The binder, an antibody Fv, covers a mixed surface on a GCN5-related N-acetyltransferase from Haliscomenobacter. On one side a helix presents glutamates and arginines, and on the other, strands expose tryptophan, histidine and valine side chains beside an acidic loop.

Target sequence: MITFRTASPQDEAAIAQLHAESWQKHYRGIFSDEYLDQQVVKERAEVWAERFAHPLESRHLILAENEGQLCGFACIELNEDPVFGTLLDNLHVSSHVQGQGIGAQLMQRAAQLAEAQHPGIGFYLWVLEENHKARMFYELMGAIIQEAVPHDNPDGGTSMVCRCIWHRTADVYKR

Starting design: VH: EVQLVESGGGLVQPGGSLRLSCAASGFINYLGGMTWVRQAPGKGLEWVSVIWFGEGAFYADSVKGRFTISRHNSKNTLFLQMNSLRAEDTAVYYCARSGVKHGMHVWGQGTTVTVSS VL: DIQMTQSPSSLSASVGDRVTITCRASQSNPSGLNWYQQKPGKAPKLLIFANSKLHTGAPSRFSGSGSGTDFTLTISSLQPEDFATYYCQQGRGFLRTTFGQGTKLEIK

Predicted complex (target, then binder):
């Protein structure tokens, strides 16, 4: 049974692990094999250690658990962009529970939180241009591709990223 | 062509506050890291803080809890809010653009902060 | 934290000399090591990134080498404009990073 909750400091290690594993699986061929195989686990642990040690009121983290085990998370930055609104910074679901709609539920719950805090603004994310599966998922959720720009990747390379927007945060979860 | 211009430096008493700004041109079409680096008179470079799109903010231990890095509005402006200032915070403060493996390849000219009674 | 130790702290050299400056990191950094030049009253300039890659516009007489924890900046034939202070930096742009203490290169 899948349950959802807000993250706590005890979740740091599990979130960092899931983030790294998701990148190792889904960013193969986009990020370098050297980064994914040798660097990403330690680097994601360092990123999440800093985030939990220095929390921001604008950052919210929603978890999905399967029988008490972390299986997904979403991270948002409220009202991050004055034109496009709240940023969905991370959305990751464990490979063993994919295909059950957990990603959509996480994103919808994050958007509901964002709308409650900042009514009437937009919601957006950046997706790697080459991540065709993720782009299809967001477009099916109603996102519109606004623009594409270059981005410095964690592996030191440069990739094109697409801004995916919903004009209103409520459009993420209301049909 | 990326250009960075810092401002907001000045003379302040210990315990006071200042807000530094870094105006950037041309980087709105390029997502990466923005960094503050300082240099006390006659001393070396000291990394202060970075904000990197998608990864958040990181701070040197010497400033953690007192300084806050942020980006506002058009993403063309970087800020450093400095609270509880101390004499050892006296320095020229540079903003710089950085990439993960490319180093700090664009620098501003710096703004001077003096913390003195 | 990663500590960066440069050697020497200062040196004197003549125009035309071959100069080497070393940097030791307390632990390996997968993002590589960067080298900067700074002249008095000016902002630093990037010379070398990712251990050995020459930054666009930097003179070809500058080269970087090394891996793991031990790195070297070499100036093959010193020019008048090369008298400056040089810094190494362990380079993770979005994580904590440190500079070496600097090496001042003076005219003999």
């Amino acid at each position: 049974m899948i349950t959802f909750r807000t993250a706590s400091p005890q979740d740091e290690a599990a979130i960092a692990q899931l983030h790294a594993e998701s990148w190792q699986k889904h960013y193969r061929g986009i990020f370098s094999d050297e980064y994914l195989d040798q660097q990403v686990v330690k680097e994601r642990a360092e990123v999440w250690a800093e985030r939990f040690a220095h929390p921001l009121e604008s950052r919210h983290l929603i978890l999905a658990e399967n029988e008490g085990q972390l299986c997904g998370f979403a991270c948002i930055e409220l009202n991050e962009d004055p034109v496009f609104g709240t940023l969905l910074d991370n959305l990751h679901v464990s490979s063993h529970v994919q295909g059950q709609g957990i990603g959509a539920q996480l994103m919808q719950r994050a958007a509901q939180l964002a709308e409650a805090q900042h009514p009437g603004i937009g919601f957006y994310l950046w997706v790697l241009e080459e991540n065709h599966k993720a782009r299809m998922f967001y477009e099916l959720m109603g996102a519109i591709i606004q623009e594409a720009v270059p981005h410095d990747n964690p592996d030191g390379g440069t990739s094109m990223v697409c801004r995916c927007i919903w004009h209103r945060t409520a459009d993420v979860y209301k049909r | 062509e990326v250009q960075l211009v810092e401002s907001g430096g000045g003379l302040v008493q210990p315990g006071g506050s200042l807000r530094l700004s870094c105006a950037a041109s041309g980087f709105i079409n390029y997502l990466g890291g923005m960094t503050w680096v300082r240099q006390a008179p006659g001393k070396g470079l000291e990394w202060v803080s970075v904000i990197w799109f998608g990864e958040g903010a990181f701070y040197a231990d010497s400033v953690k809890g007192r300084f806050t890095i942020s980006r506002h509005n058009s993403k063309n402006t970087l800020f450093l809010q400095m609270n509880s200032l101390r004499a050892e915070d006296t320095a020229v403060y540079y903003c710089a653009r950085s990439g993960v493996k490319h180093g700090m390849h664009v620098w501003g000219q710096g703004t001077t902060v003096t913390v003195s009674s | 934290d990663i500590q960066m130790t440069q050697s020497p702290s200062s040196l004197s050299a003549s125009v035309g000399d071959r100069v080497t400056i070393t940097c030791r990191a307390s632990q390996s950094n997968p993002s590589g090591l960067n080298w900067y030049q700074q002249k008095p009253g000016k902002a630093p300039k990037l010379l070398i990134f990712a251990n050995s890659k020459l930054h666009t516009g930097a003179p070809s007489r500058f080269s970087g080498s090394g891996s793991g924890t031990d790195f070297t900046l070499t100036i093959s034939s010193l020019q008048p404009e090369d008298f400056a202070t040089y810094y190494c930096q362990q380079g993770r742009g979005f994580l904590r990073t440190t500079f070496g203490q600097g090496t001042k290169l003076e005219i003999k």

All structures and outcomes here are computed, and none has been confirmed by experiment. Numbering is sequential along each chain rather than by an antibody scheme. Binder residues are marked heavy or light, and unmarked residues belong to the target. Each round modifies the template, meaning the best design so far, and is compared with it.

## Round 1: Bulky side chains

The substitutions are heavy L31F + heavy Y59S + light F94L. Heavy L31 rests against W126, V149 and H151 and shares a backbone hydrogen bond with D152. Heavy Y59 meets H54, while light F94 covers E43 and P154. The variant scores below the template. It cannot be placed reliably, so contacts offer no explanation.

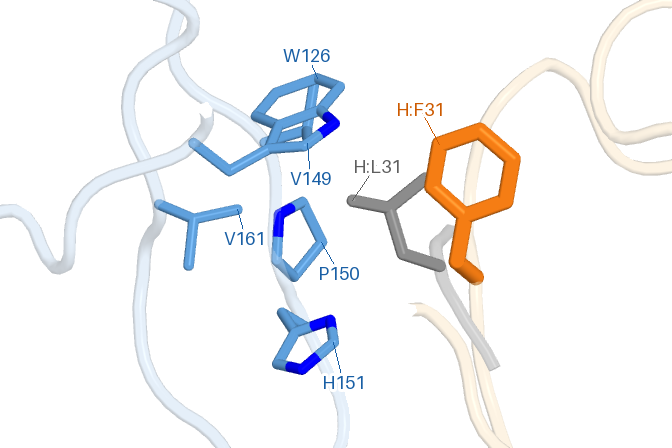
Heavy L31F near W126, V149 and H151, with the old side chain gray, the new one orange and target residues blue. The close-ups each come from a single predicted structure, whose polar contacts are dashed; some don't hold up in repeat predictions, and the text doesn't count them.

## Round 2: A CDR-L3 glycine

Light G93S changes a residue with no stable target contact. The substitution is expected to enhance affinity and enters the template. The serine only grazes E46, but the binder shifts, separating heavy F58 from V47 and breaking the salt bridge between light R92 and E46. The benefit may lie in this repositioning, perhaps because serine restricts the loop more than glycine does.

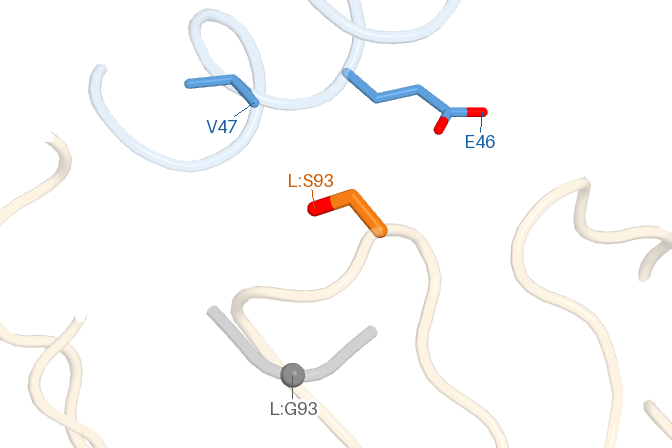
Light G93S near E46 and V47, with the old binder laid onto the new pose.

## Round 3: A CDR-H2 ring

Heavy F53L removes a ring that lies against W126, H151 and V161. The predicted effect is negative. Leucine keeps W126 and H151 but loses V161, and CDR-H1 gives up contacts with P150 and D152. In this template, the smaller side chain seems to seat the loops less well.

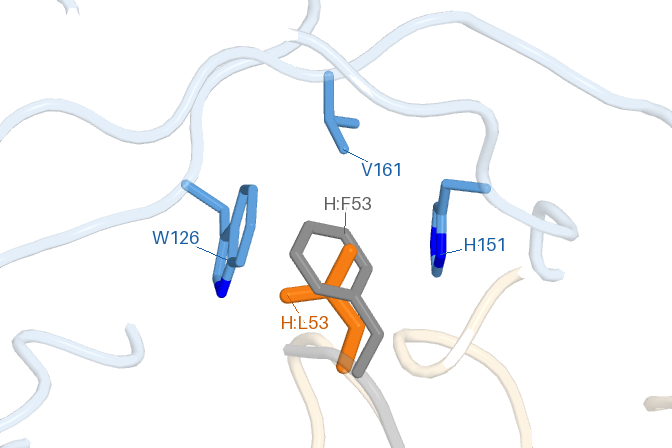
Heavy F53L beside W126, H151 and V161.

## Round 4: Leucine and arginines

Next comes heavy L31I + light R92S + light R96Y. Heavy L31 now pairs its backbone with both P150 and D152, light R92 brushes E46, and light R96 forms a salt bridge with E50. The calculation disfavors the set. Its pose is uncertain, though losing the charge opposite E50 is a plausible cost.

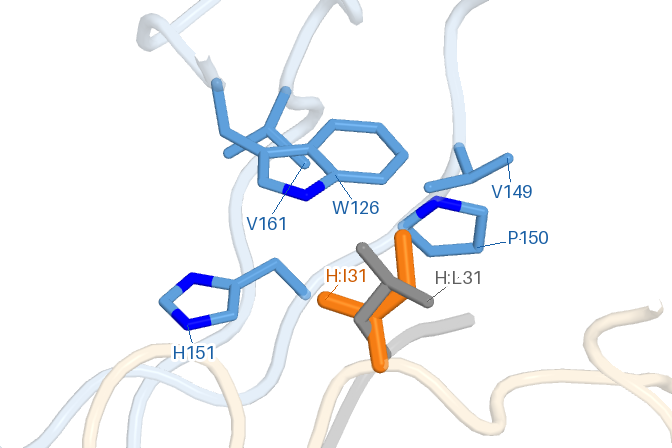
Heavy L31I near W126, V149, P150 and H151.

## Round 5: Smaller side chains

Heavy Y30G + heavy L31V + heavy F53L trims the tyrosine on P150 and D152 and both residues on W126 and H151. The variant scores about level with the template, which is retained. Glycine skims P150 and H151, valine packs only against P150, and leucine misses V161. The thinner contacts do not explain the tie.

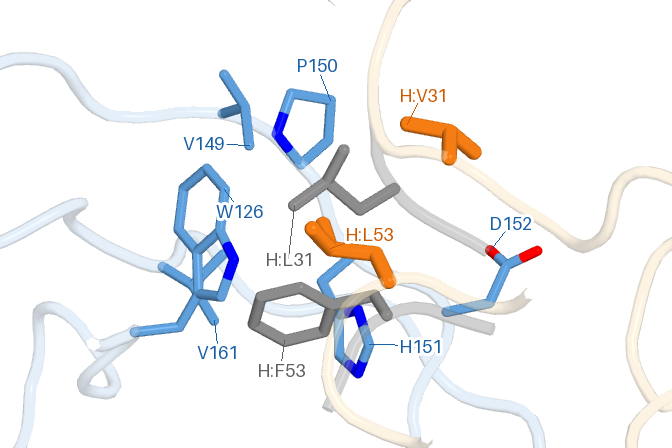
Heavy L31V + heavy F53L near W126, P150, H151 and V161.

## Round 6: Rings and charges

In heavy L31F + heavy F58E + heavy K101Y, the outgoing leucine sits on the W126 patch, the phenylalanine lies against E50, and the lysine hydrogen-bonds to Q39. The predicted effect is strongly negative, and no dependable pose emerges. A glutamate facing E50 could be repelled, but its share cannot be separated.

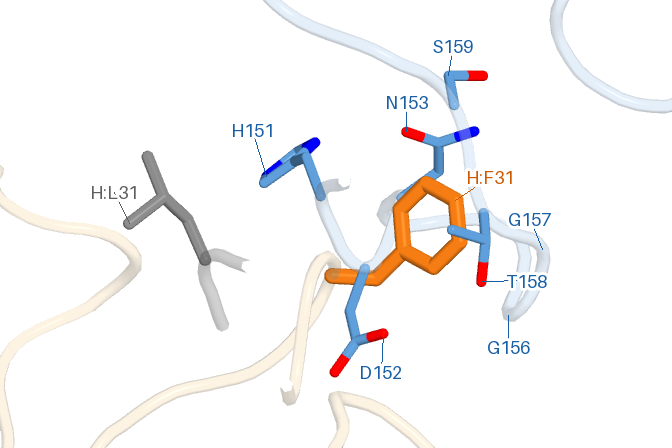
Heavy L31F near H151, D152 and T158, with the variant laid onto the template's pose.

## Round 7: CDR-H2 and CDR-L3

Heavy I51P + heavy G54A + light L95E replaces an isoleucine grazing E80, a glycine grazing R51 and D89, and a leucine resting on V47. The result scores far below the template, with its placement unresolved. Proline may distort the start of CDR-H2, and glutamate may suit the neighborhood of E46 and E50 poorly.

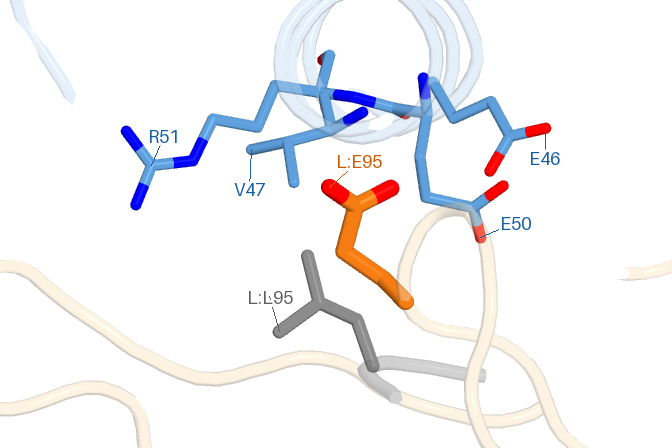
Light L95E near E46, V47 and E50, with the variant laid onto the template's pose.

## Round 8: Across the heavy loops

This round makes heavy Y30W + heavy G56D + heavy R97Y. Heavy Y30 leans on P150 and D152, heavy G56 just reaches R51 and D89, and heavy R97 brushes D152. The combination is expected to reduce affinity sharply. Without a trustworthy structure, one can only suspect that making the binder more negative near these aspartates hurts.

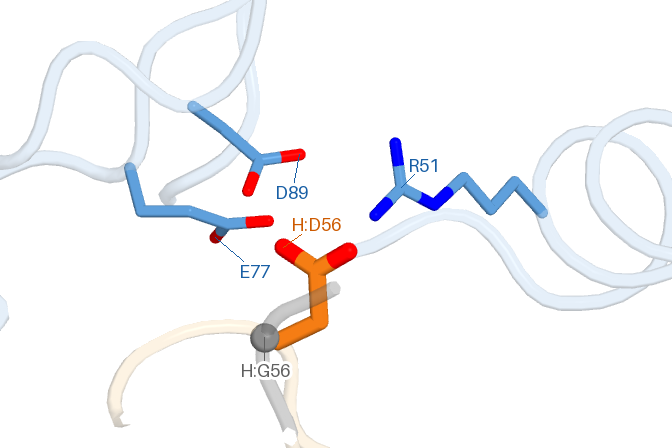
Heavy G56D near R51, E77 and D89, with the variant laid onto the template's pose.

## Round 9: The CDR3 loops

Heavy V100I + light R92H + light F94D alters, respectively, packing against P154, a faint touch on E46 and packing against E43. It is heavily disfavored by the calculation. The binder's position is too uncertain to reveal why.

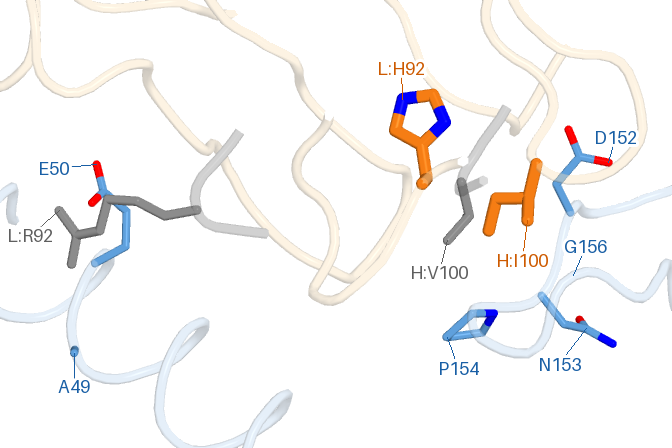
Heavy V100I + light R92H, shown with E50, D152 and P154.

## Round 10: Leucines and a tyrosine

With heavy L31M + heavy Y59S + light L95R, the old residues touch the W126 patch, L56 and V47, in that order. The variant scores far below the template and has no reliable pose. Lost nonpolar packing may contribute, since serine is small and arginine charged.

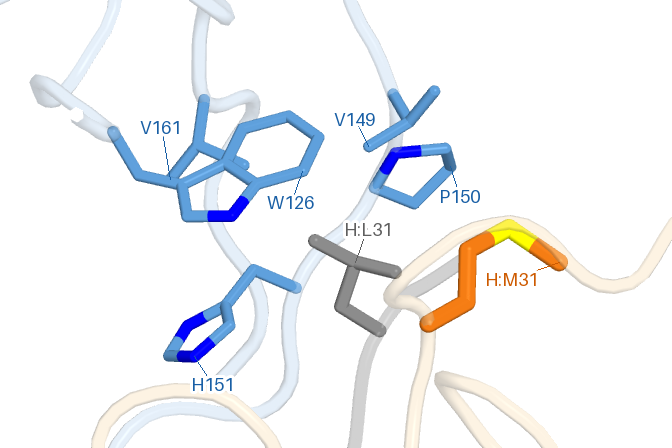
Heavy L31M near W126, V149 and H151.

## Round 11: CDR-H2 aromatics

Heavy F53V + heavy Y59R + light R92L removes the ring on W126, H151 and V161, the ring on L56, and the arginine near E46. The predicted effect is negative. The new contacts are unresolved, although valine may be too short to span the patch.

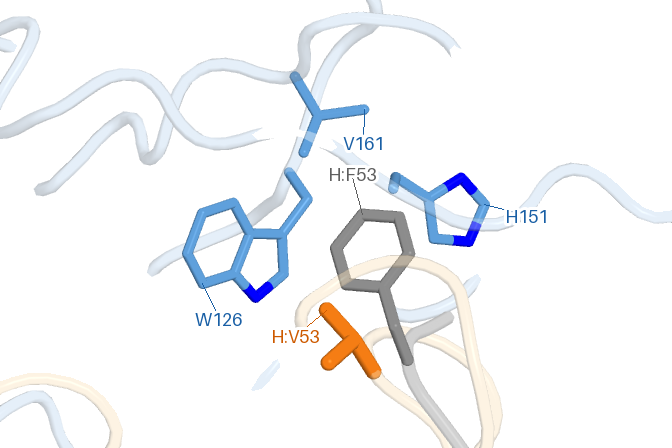
Heavy F53V near W126, H151 and V161, with the variant laid onto the template's pose.

## Round 12: Aliphatic replacements

The set is heavy F53L + light N29I + light L95I. Heavy F53 covers W126, H151 and V161, light N29 has no lasting partner, and light L95 meets V47. The calculation favors the variant, which becomes the template.

Heavy L53 packs against W126 and H151, and its backbone hydrogen-bonds to H151. Light I29 stays clear of the target, while light I95 skims the helix. Heavy W52 and heavy A57 gain hydrogen bonds to D152 and R59, respectively, as heavy L31 loses its backbone pairing. Since heavy F53L alone is disfavored on the same template, one or both light substitutions apparently make the difference, perhaps indirectly.

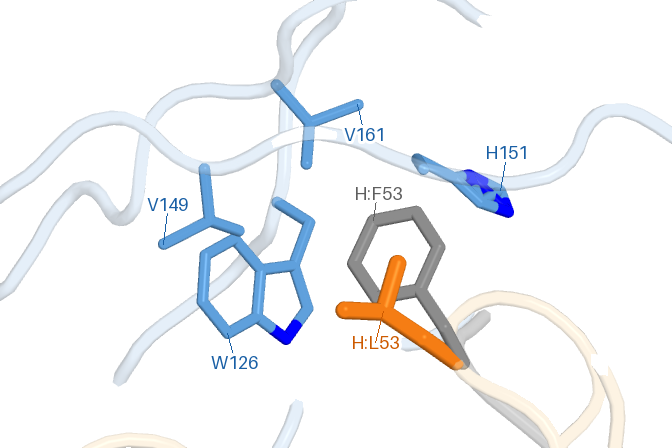
Heavy F53L near W126, V149, H151 and V161.

## Round 13: A shorter acid

Heavy E55D shortens a residue that forms a salt bridge with R44 and a backbone hydrogen bond to R51. This is expected to reduce affinity. Both interactions survive, but the carboxylate now lies close to D89, and the new bonds from heavy W52 and heavy A57 disappear. In this setting, repulsion and those losses may outweigh contacts gained elsewhere.

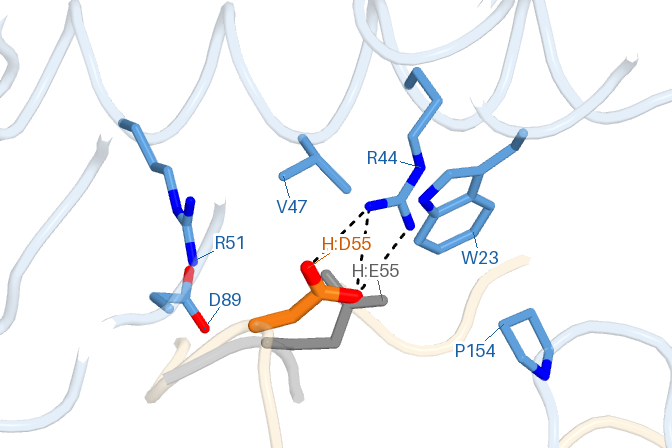
Heavy E55D among R44, R51 and D89.

## Round 14: Leucine to lysine

Heavy L53K replaces the leucine on W126 and H151. The variant scores far below the template and cannot be confidently positioned. Here the substitution stands alone, and the likely cost is burying a charge against a largely nonpolar patch.

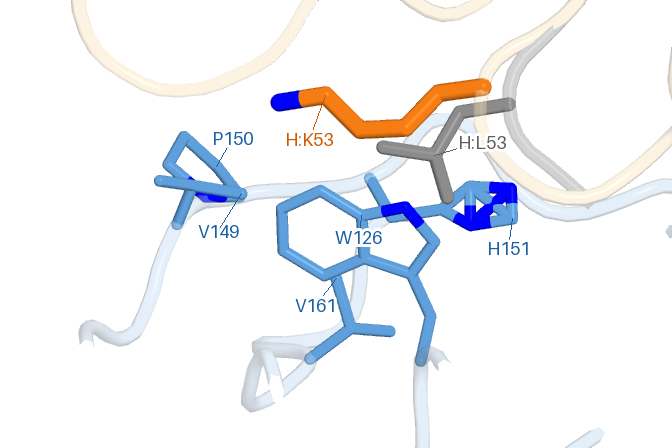
Heavy L53K near W126, H151 and V161, with the variant laid onto the template's pose.

## Round 15: Replacing glycines

Heavy G54M + heavy G99R + light G32E adds side chains where heavy G54 grazes D89, heavy G99 grazes D152 and light G32 has no regular contact. The predicted effect is positive, and all three are carried forward.

Methionine reaches W126, H151 and V161. Arginine forms a salt bridge with D152 and a hydrogen bond to T158, while glutamate finds no steady partner. Heavy K64 also gains a salt bridge with E50, although some contacts elsewhere lapse. Added nonpolar burial and charge pairing are plausible causes, but neither is isolated.

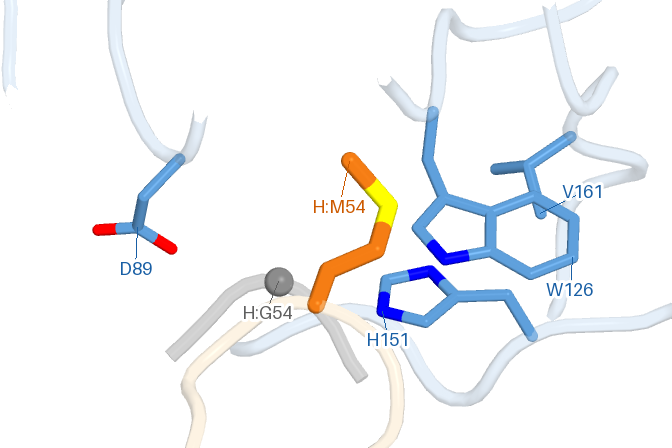
Heavy G54M near D89, W126, H151 and V161.

## Round 16: Isoleucine and acids

In heavy L31I + heavy E55D + heavy K101E, the old leucine lies along P150, H151 and D152, the glutamate engages R44 and R51, and the lysine rests on D155. The variant scores above the template and replaces it.

The pose shifts. Heavy I31 packs against W126 and V149 and regains backbone pairing with P150 and D152. Heavy D55 keeps R44 and R51 and adds V47, while heavy E101 only brushes Q39 and D155. Heavy Y30 gains a hydrogen bond to D152, and heavy M54 leaves W126. Heavy L31I and heavy E55D both appear in disfavored variants earlier, so their value probably depends on their neighbors and the pose.

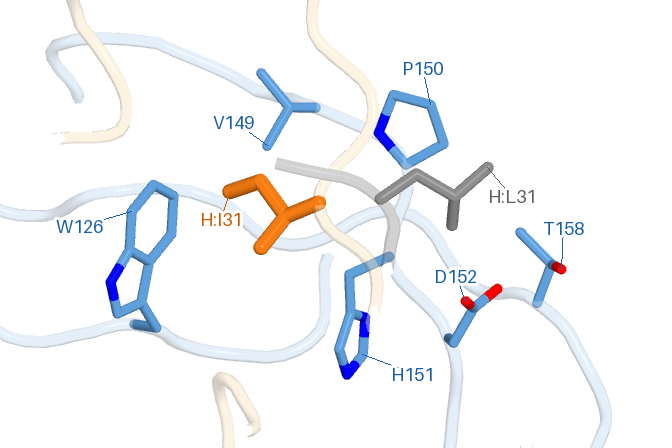
Heavy L31I near W126, V149, P150 and D152.

## What this target wants

The best design comes from round 16 and scores far above the start, with a confidently predicted interface. It combines the substitutions of rounds 2, 12, 15 and 16.

Final design: VH: EVQLVESGGGLVQPGGSLRLSCAASGFINYIGGMTWVRQAPGKGLEWVSVIWLMDGAFYADSVKGRFTISRHNSKNTLFLQMNSLRAEDTAVYYCARSRVEHGMHVWGQGTTVTVSS VL: DIQMTQSPSSLSASVGDRVTITCRASQSIPSELNWYQQKPGKAPKLLIFANSKLHTGAPSRFSGSGSGTDFTLTISSLQPEDFATYYCQQGRSFIRTTFGQGTKLEIK

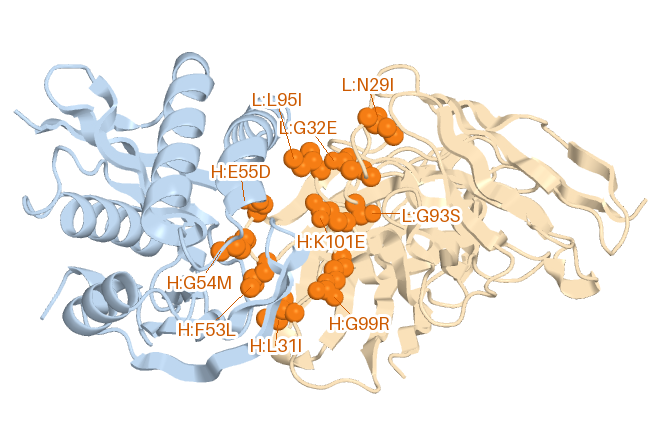
The final complex, with the target pale blue, the binder pale orange and side chains that differ from the start as orange spheres.

The predictions favor a nonpolar center. Heavy I31 and heavy L53 together cover W126, V149, H151 and V161, and heavy M54 extends to W23, F31 and P154. Beside them, CDR-H1 pairs its backbone with the target strand, heavy Y30 hydrogen-bonds to D152 and T158, and heavy V100 rests on P154 and G156.

Around that center they favor complementary charges: heavy R97 and heavy R99 at D152, light R92 at E43, light R96 and heavy K64 at E50, and an acid at heavy 55 facing R44. Serine is preferred to glycine at light 93, the only gain traced to a single substitution.

The clearest thing to avoid is lysine at heavy 53. More tentatively, the calculations argue against crowding D89 or E50 with acids, and against phenylalanine at heavy 31 or a charge at light 95, both tested only in combinations. Even conservative substitutions at heavy 53 and heavy 55 need to be judged together with the rest of the design.